The target is a Cupin 2 conserved barrel domain-containing protein from Streptomyces.

Target sequence: MTTRIPTSVQGHDKSSAHAIAAPHADNGRRTLPCRKKAMEMPKVSRDTATQGGDYGAVVDRSEVFGDYTVDFLTFREDVDHRPLLKGLPDDRCQGPHWGYVFRGELTFHYADHDEVYHEGDAFYAPAGHVPVHTEPGSEYLQISPSDELRRTSEVIMKNFTAQRPQG

Starting nanobody, numbered sequentially along the chain: QVQLVESGGGMVQPGGSLRLSCAASGFTFRRSLMSWVRRAPGKGPEWVSVIFSDSSITSYADSVEGRFTISRDNAKNTLYLQMNSLKPEDTALYYCARVELTSGGTEEYWGQGTQVTVSS

In silico complex, binder last:
């Protein structure tokens, strides 16, 4: 799942997008269209997102736009995702991410190198990465195909209970 | 301040059903990852199921998949576990848990538990 879930997780909204019904009469009144869904929002910010959760070390605020999920992620603590991704092909995230770092930095581990993304970077993280370090206090945006994000989230959720120290 | 109060346990014959409830307070339940954990006699804790804050993803231990269903009602701050086709090996103290991720791994905050006993 998500998100406490580490960066690759988001809220999952399985509702289909609905088109806005034809305009009803017009008078400036509030006869609402037949359909109102979060999918009718053409933009989102951390404060307006309707999905996500607070998972302790990571806070996710997210919204689904069509086949893509936008996640605004804040890390209170560093999280190494390697234990959380066990069970995916090569134990690596299979969904690509497009993103932007608002503050801090994050490190993605690939098969043969690490990539560090710093404040101010727009980035593309192709499939095959593991988030292994995120500087506490970091904030970034991540846009991902929703189906791949959901698949990764399901694996993270299973592994999440395997990482329980009794606190 | 976090409080999790489980209920709904009891004694039931093999093949029977029970529904557990967990009333939550002291935290933002609708944004939290929630799970059920059980502790059978003489064994350590065993994860049973976990559910995402908006119910979009659930996951189950292999031993209960197909028989147990986790659900939540965020308007009532309540977590549920529907247990069907119960077996003697399901006998355990069942705890509701709020799950958090930390730099050292995951932590869980448990309630007091409710006893489920499956026997003839």
């Amino acid at each position: 799942m998500t998100t406490r879930i580490p960066t690759s997780v988001q809220g999952h909204d399985k509702s289909s997008a609905h088109a806005i019904a034809a305009p009803h009469a017009d008078n400036g009144r509030r006869t609402l269209p037949c359909r109102k869904k979060a999918m009718e929002m053409p933009k989102v910010s951390r404060d307006t997102a309707t999905q996500g959760g607070d998972y302790g070390a990571v806070v996710d605020r997210s919204e689904v736009f069509g086949d893509y999920t936008v996640d605004f992620l804040t890390f209170r603590e560093d999280v190494d995702h390697r234990p959380l991704l066990k069970g995916l092909p090569d134990d690596r995230c299979q969904g690509p991410h497009w993103g932007y770092v608002f503050r801090g930095e994050l490190t993605f581990h690939y098969a043969d190198h690490d990539e560090v993304y710093h404040e101010g970077d727009a980035f593309y993280a192709p499939a095959g990465h593991v988030p292994v370090h995120t500087e506490p206090g970091s904030e970034y945006l991540q846009i991902s195909p929703s189906d791949e994000l959901r698949r990764t989230s399901e694996v993270i959720m299973k592994n999440f209970t395997a990482q329980r120290p009794q606190g | 301040q976090v409080q999790l109060v489980e209920s709904g346990g009891g004694m039931v014959q093999p093949g029977g059903s029970l529904r557990l409830s967990c009333a939550a307070s002291g935290f933002t339940f609708r944004r939290s990852l929630m799970s059920w954990v059980r502790r059978a006699p003489g064994k350590g804790p065993e994860w049973v199921s976990v559910i995402f804050s908006d119910s979009s993803i659930t996951s189950y231990a292999d031993s209960v998949e197909g028989r147990f269903t986790i659900s939540r009602d965020n308007a009532k701050n309540t977590l549920y576990l529907q247990m069907n086709s119960l077996k003697p090996e399901d006998t355990a103290l069942y705890y509701c848990a709020r799950v958090e991720l930390t730099s050292g791994g995951t932590e869980e905050y448990w309630g007091q538990g409710t006893q489920v006993t499956v026997s003839s």

All structures and outcomes described here are computed rather than measured, and real binding may differ.

## Design 1: L33E

With L33E in CDR1, the nanobody is predicted to bind far worse than the starting design, which is our reference until a variant beats it. Leu33 rests against the target's Tyr55 and Phe160, whereas the glutamate variant has no reliable pose. Burying a charge beside these aromatic rings is probably costly.

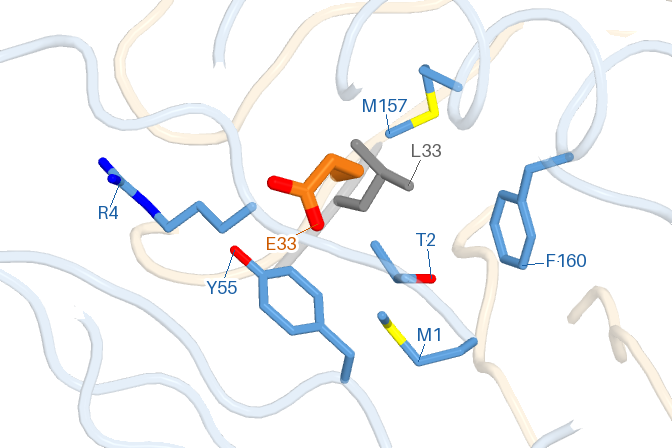
L33E near Tyr55, Met157 and Phe160, with the old side chain gray, the new one orange and target residues blue. Here and below, any dashes link polar atoms that lie close in one sampled model; the text counts only contacts that most of the models share.

## Design 2: T106K

T106K in CDR3 leaves predicted binding essentially unchanged. Like threonine, lysine touches the target's Phe160 and Gln163, but in a shifted pose it trades Arg164 for Pro165 and hydrogen bonds to the backbones of Thr161, Gln163 and Gln166. The extra bonds bring no net benefit, and Thr106 stays.

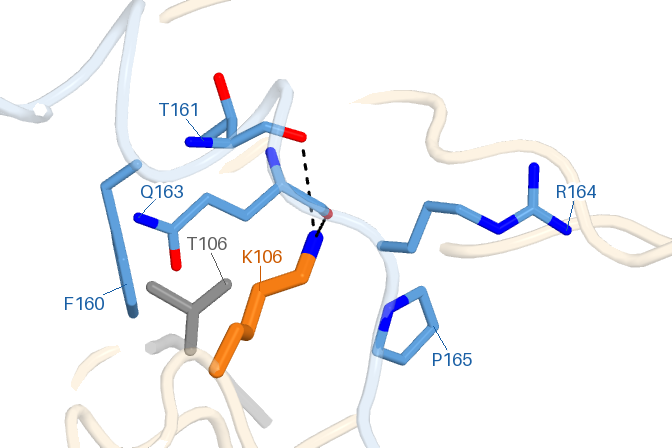
T106K beside target residues Phe160, Thr161, Gln163, Arg164 and Pro165.

## Design 3: L33M/L101Y

L33M/L101Y is about level with the reference and is not kept. Met33 retains leucine's contacts and adds the target's Met157. In CDR3, Tyr101 preserves the backbone hydrogen bonds to the target's Tyr55 and Ala57, while exchanging packing against Ala57 for Gln163. Both positions seem to accept these largely hydrophobic alternatives, at least together.

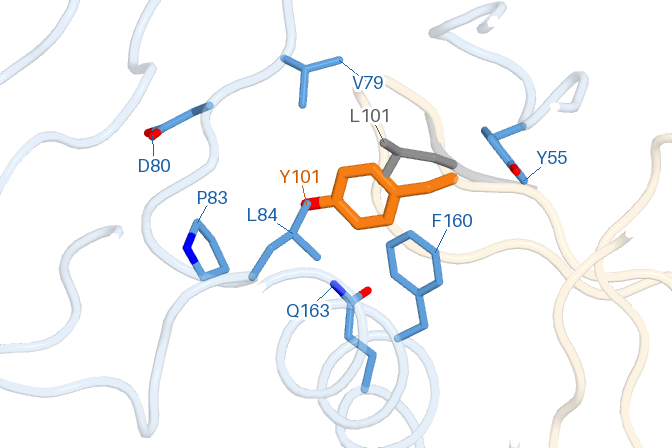
L101Y among target residues Tyr55, Val79, Leu84, Phe160 and Gln163.

## Design 4: F52Y/G105M

Predicted binding is reduced by F52Y/G105M. In CDR2, Phe52 touches the target's Met1, Thr2 and Met157, while Tyr52 keeps only Met157. The pose moves, and the binder's Ser103 loses a hydrogen bond to the target's Glu77. Position 105 in CDR3 makes no lasting contact either way, but losing glycine may restrict the loop, so either replacement could be responsible.

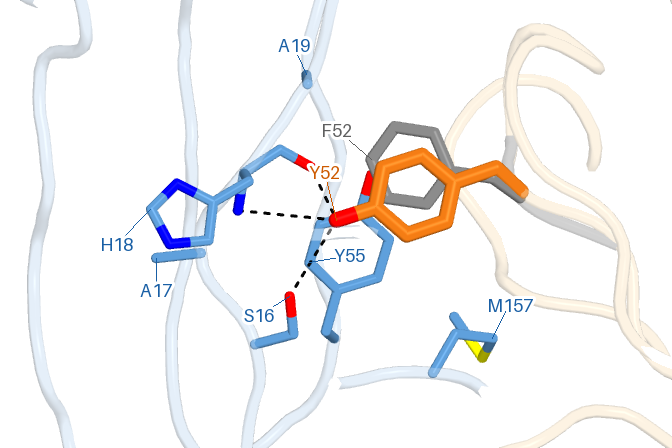
F52Y near target residues Tyr55 and Met157, with the old binder laid onto the new pose.

## Design 5: D54Y/S56G

The CDR2 variant D54Y/S56G is expected to be a weaker binder. The binder's Asp54 only grazes the target's Gln51, and tyrosine settles against both Gln51 and Gly52. However, the binder's position 56 loses its backbone hydrogen bond to the target's Arg150. That loss, or glycine's added flexibility, may outweigh the new packing.

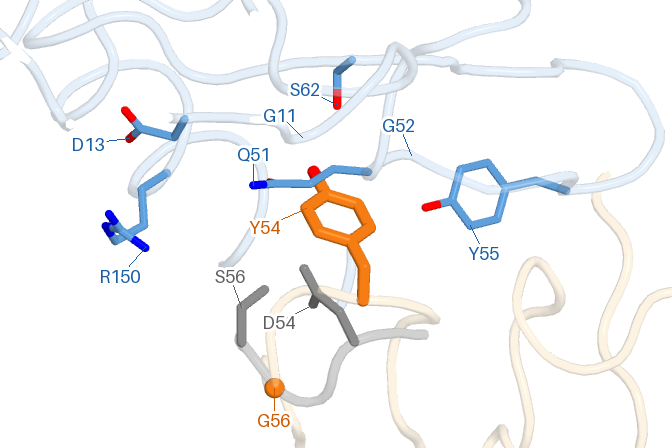
D54Y/S56G with target residues Gln51, Gly52, Tyr55 and Arg150.

## Design 6: E100Y

E100Y in CDR3 makes no appreciable difference to predicted binding. Glutamate and tyrosine both just brush the target's Tyr55 and Gly56, so the ring apparently finds little surface to cover. The reference stays the same.

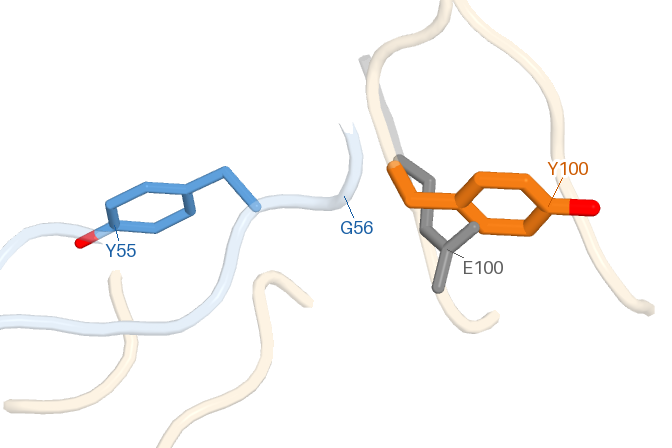
E100Y next to target residues Tyr55 and Gly56.

## Design 7: L33F/L101P

L33F/L101P is far inferior by the score, and no dependable pose emerges. Leu101 pairs its backbone with the target's Tyr55 and Ala57, a pattern that proline, lacking an amide hydrogen, would probably disrupt. Phe33 may also crowd the space leucine fills beside the target's Tyr55 and Phe160.

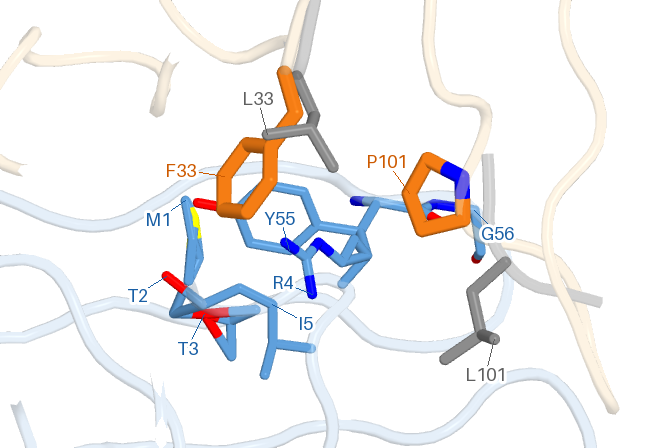
L33F/L101P near target residues Tyr55 and Gly56, with the variant laid onto the earlier design's pose.

## Design 8: L33Q/G105F

Predicted binding falls sharply with L33Q/G105F, which cannot be placed on the target with confidence. Glutamine is neutral, but may still be too polar for Leu33's aromatic surroundings. Gly105 has no stable contact to lose, though a bulky replacement could distort CDR3.

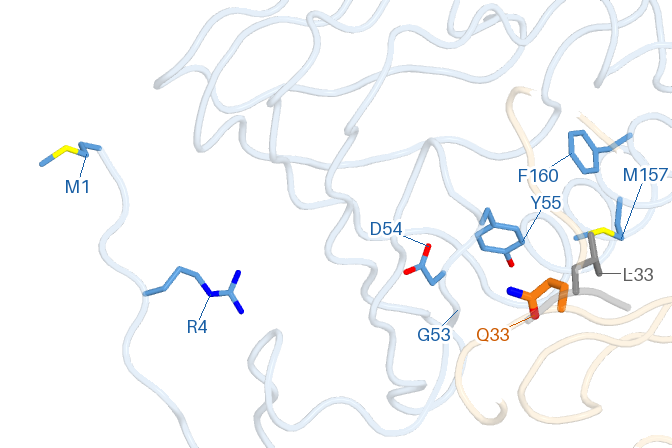
L33Q beside target residues Tyr55, Met157 and Phe160.

## Design 9: S56D/E108D

S56D/E108D is predicted to bind about as well as the reference and is set aside. Asp56 only skims the target's Arg150, giving up serine's backbone hydrogen bond. In CDR3, the shorter Asp108 keeps glutamate's salt bridge to the target's Arg164 but not its packing. A new hydrogen bond from the binder's Ser53 to the target's Tyr55 may offset these losses.

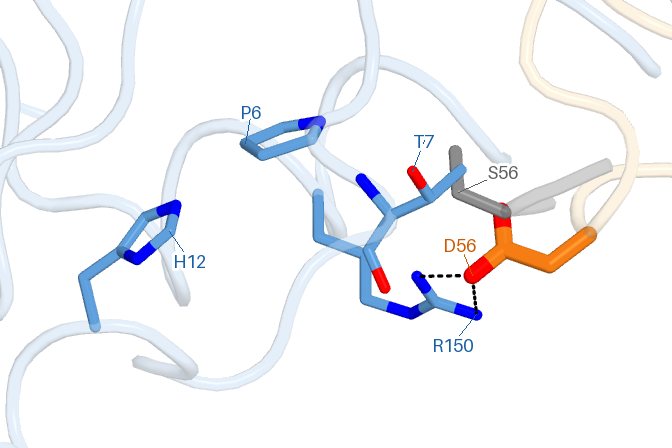
S56D near the target's Arg150.

## Design 10: L33K/E107N

L33K/E107N is expected to be a much weaker binder, and its pose is uncertain. Glu107 in CDR3 hardly reaches the target's Pro165, so the loss of Leu33's aromatic packing is the likelier cause. Acidic, neutral polar and basic residues at position 33 have now all accompanied large setbacks.

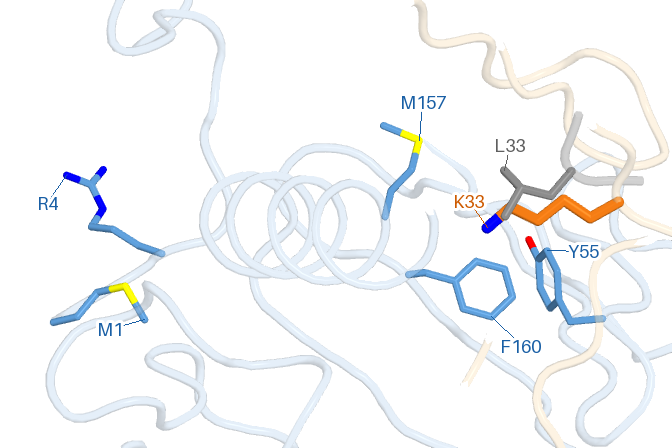
L33K with target residues Tyr55, Met157 and Phe160.

## Design 11: R31W

R31W in CDR1 improves predicted binding and becomes the reference. Arg31 lies against the target's Gly53, close to the like charge of Arg61. Tryptophan keeps the backbone hydrogen bond to the target's Asp54 and spreads over the strand from Thr50 to Gly53, as well as Arg61. The gain plausibly comes from relieving repulsion and laying a flat ring over glycines, which leave the backbone accessible. The binder's Arg30 also gains a hydrogen bond to the target's Thr50 backbone.

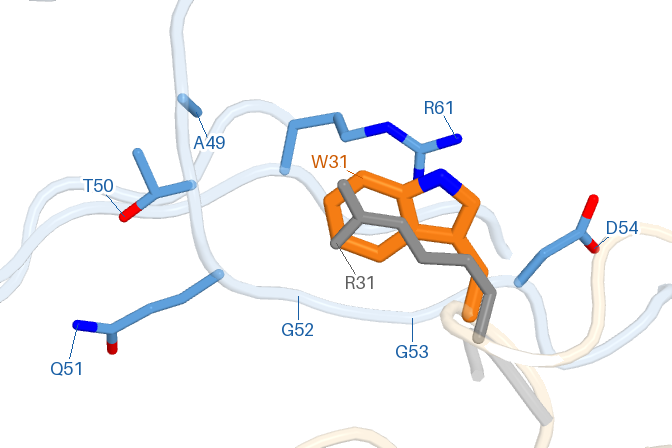
R31W alongside target residues Thr50 to Asp54 and Arg61.

## Design 12: W31L/S53Y

Against the new reference, W31L/S53Y is predicted to bind worse. Leu31 retains the backbone bond, but its packing shrinks to the target's Gly53 alone. In CDR2, Tyr53 keeps serine's hydrogen bond to the target's Gly52 and adds packing around it. This apparently fails to make up for the tryptophan, though tyrosine may carry its own cost.

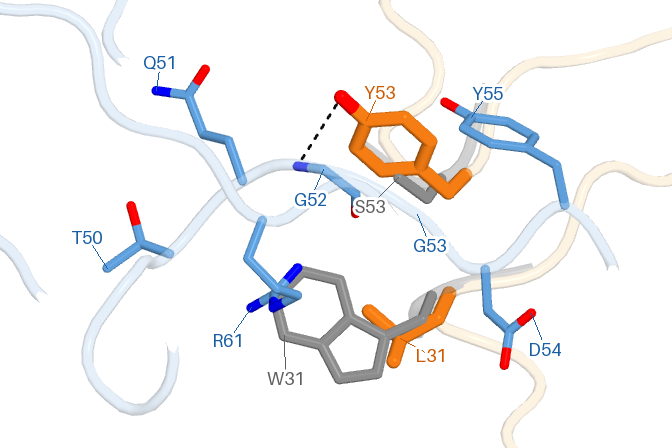
W31L/S53Y with target residues Thr50 to Tyr55 and Arg61.

## Design 13: F52M/E100R

F52M/E100R is superior by the score, and both replacements join Trp31 in the reference. Phe52 touches the target's Ser153 and Met157 in the outgoing reference, while the more flexible Met52 spans Tyr55 and Met157. Arg100 makes fuller contact with the target's Gly56 than glutamate does, despite the nearby positive charge of Arg76. The binder's Ser59 also engages the target's Met157 and Thr161. Neither replacement is tested alone, so the credit cannot be divided.

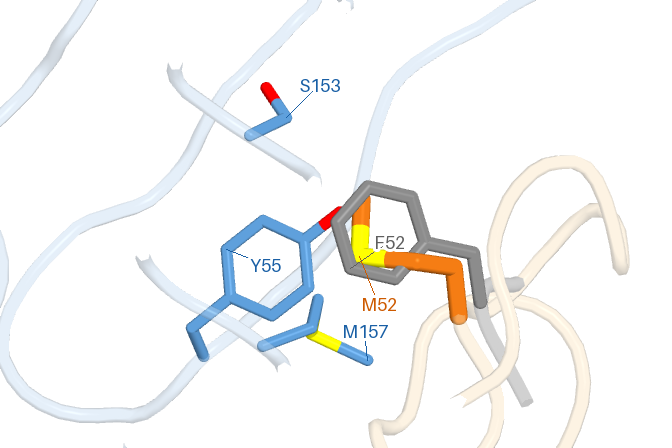
F52M among target residues Tyr55, Ser153 and Met157.

## Design 14: I51F/S56D

Predicted binding is improved by I51F/S56D in CDR2, and both replacements are carried forward. Asp56 forms a salt bridge with the target's Arg150 in place of serine's backbone hydrogen bond. Phe51 loses isoleucine's faint touch on the target's Met157, while the binder's Ser53 gains contacts with the target's Tyr55. Charge pairing is an appealing explanation, but S56D gives neither this bridge nor a gain in design 9, so its value may depend on the surrounding residues.

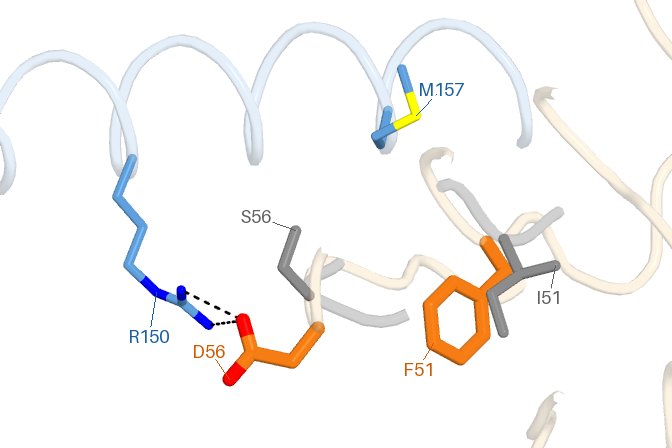
I51F/S56D with target residues Arg150 and Met157.

## Design 15: V50I/S53Y

V50I/S53Y, also in CDR2, is inferior by the score. Ile50 adds the target's Phe160 to valine's contacts with Met157 and Thr161. Tyr53 lies against the target's Gly52, Gly53 and Tyr55 but forfeits both of serine's hydrogen bonds, and the reference's salt bridge from Arg100 to the target's Asp54 disappears. Those polar contacts may be worth more than the added bulk.

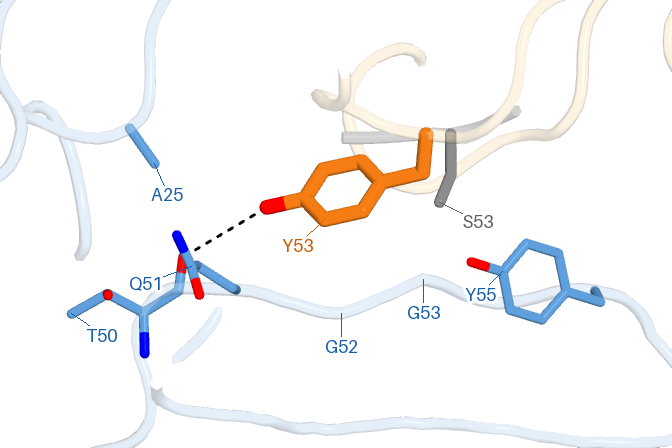
S53Y near target residues Gly52, Gly53 and Tyr55, with the old binder laid onto the new pose.

## Design 16: W31N/L33F

With W31N/L33F, predicted binding is greatly reduced. Asn31 holds the backbone bond to the target's Asp54 but none of tryptophan's packing. Phe33 keeps the target's Tyr55 and Met157 and adds Phe160, yet the binder shifts and loses some framework contacts. Removing tryptophan probably matters, although both designs containing Phe33 fare very poorly.

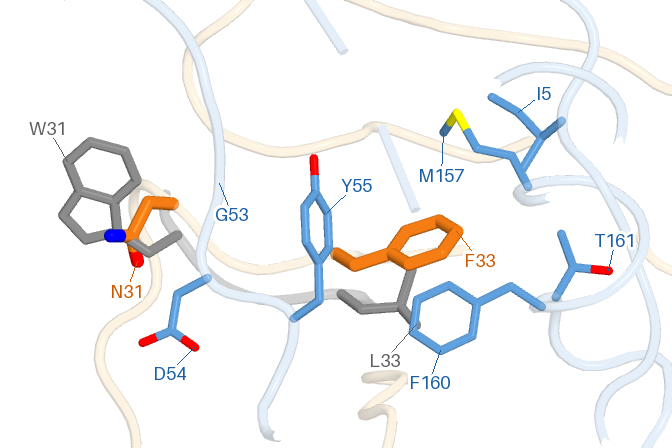
W31N/L33F beside target residues Gly53, Asp54, Tyr55, Met157 and Phe160.

## Design 17: E107V

Predicted binding is about the same with E107V in CDR3, so the reference stands. Glu107 has no persistent contact, whereas Val107 pairs its backbone with the target's Gln166. Losses elsewhere, including the salt bridge between the binder's Arg100 and the target's Asp54, may cancel any benefit.

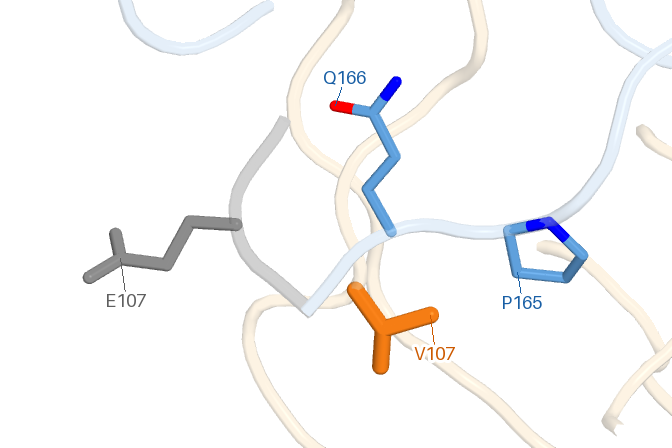
E107V near target residues Pro165 and Gln166, with the old binder laid onto the new pose.

## What the predictions favor

The best overall is design 14, carrying R31W/I51F/F52M/S56D/E100R. It is predicted to bind far better than the start, with a confidently modelled interface.

Its sequence: QVQLVESGGGMVQPGGSLRLSCAASGFTFRWSLMSWVRRAPGKGPEWVSVFMSDSDITSYADSVEGRFTISRDNAKNTLYLQMNSLKPEDTALYYCARVRLTSGGTEEYWGQGTQVTVSS

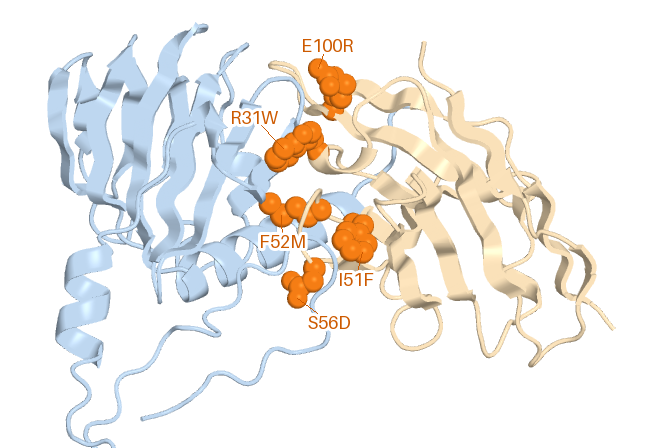
The whole final complex, with the target pale blue, the binder pale orange and side chains that differ from the start as orange spheres.

In CDR1, the predictions favor a broad aromatic side chain at position 31, where tryptophan covers the target's glycine-rich strand and Arg61. Position 33 suits a nonaromatic hydrophobic residue, leucine or perhaps methionine, beside the target's Tyr55.

In CDR2, Val50, Met52 and Ile57 provide hydrophobic packing around Met157 on the target's helix. A small hydrogen-bonding serine suits position 53, and Asp56 can pair with the target's Arg150. The gains involving positions 51, 52, 56 and 100 come only from paired replacements.

In CDR3, the favored design keeps Leu101's backbone bonds to the target's Tyr55 and Ala57, while Arg100 and Ser103 meet the target's Asp54 and Glu77, respectively. Framework Trp47 extends the interface over the target's Phe160 and Thr161.

The predictions argue against polar or charged residues at binder position 33. Less directly, because each comes with a second replacement, they also disfavor Phe33, smaller residues at 31, Tyr53 and Pro101. Extra contacts alone, as at positions 106 and 107, do not ensure better predicted binding.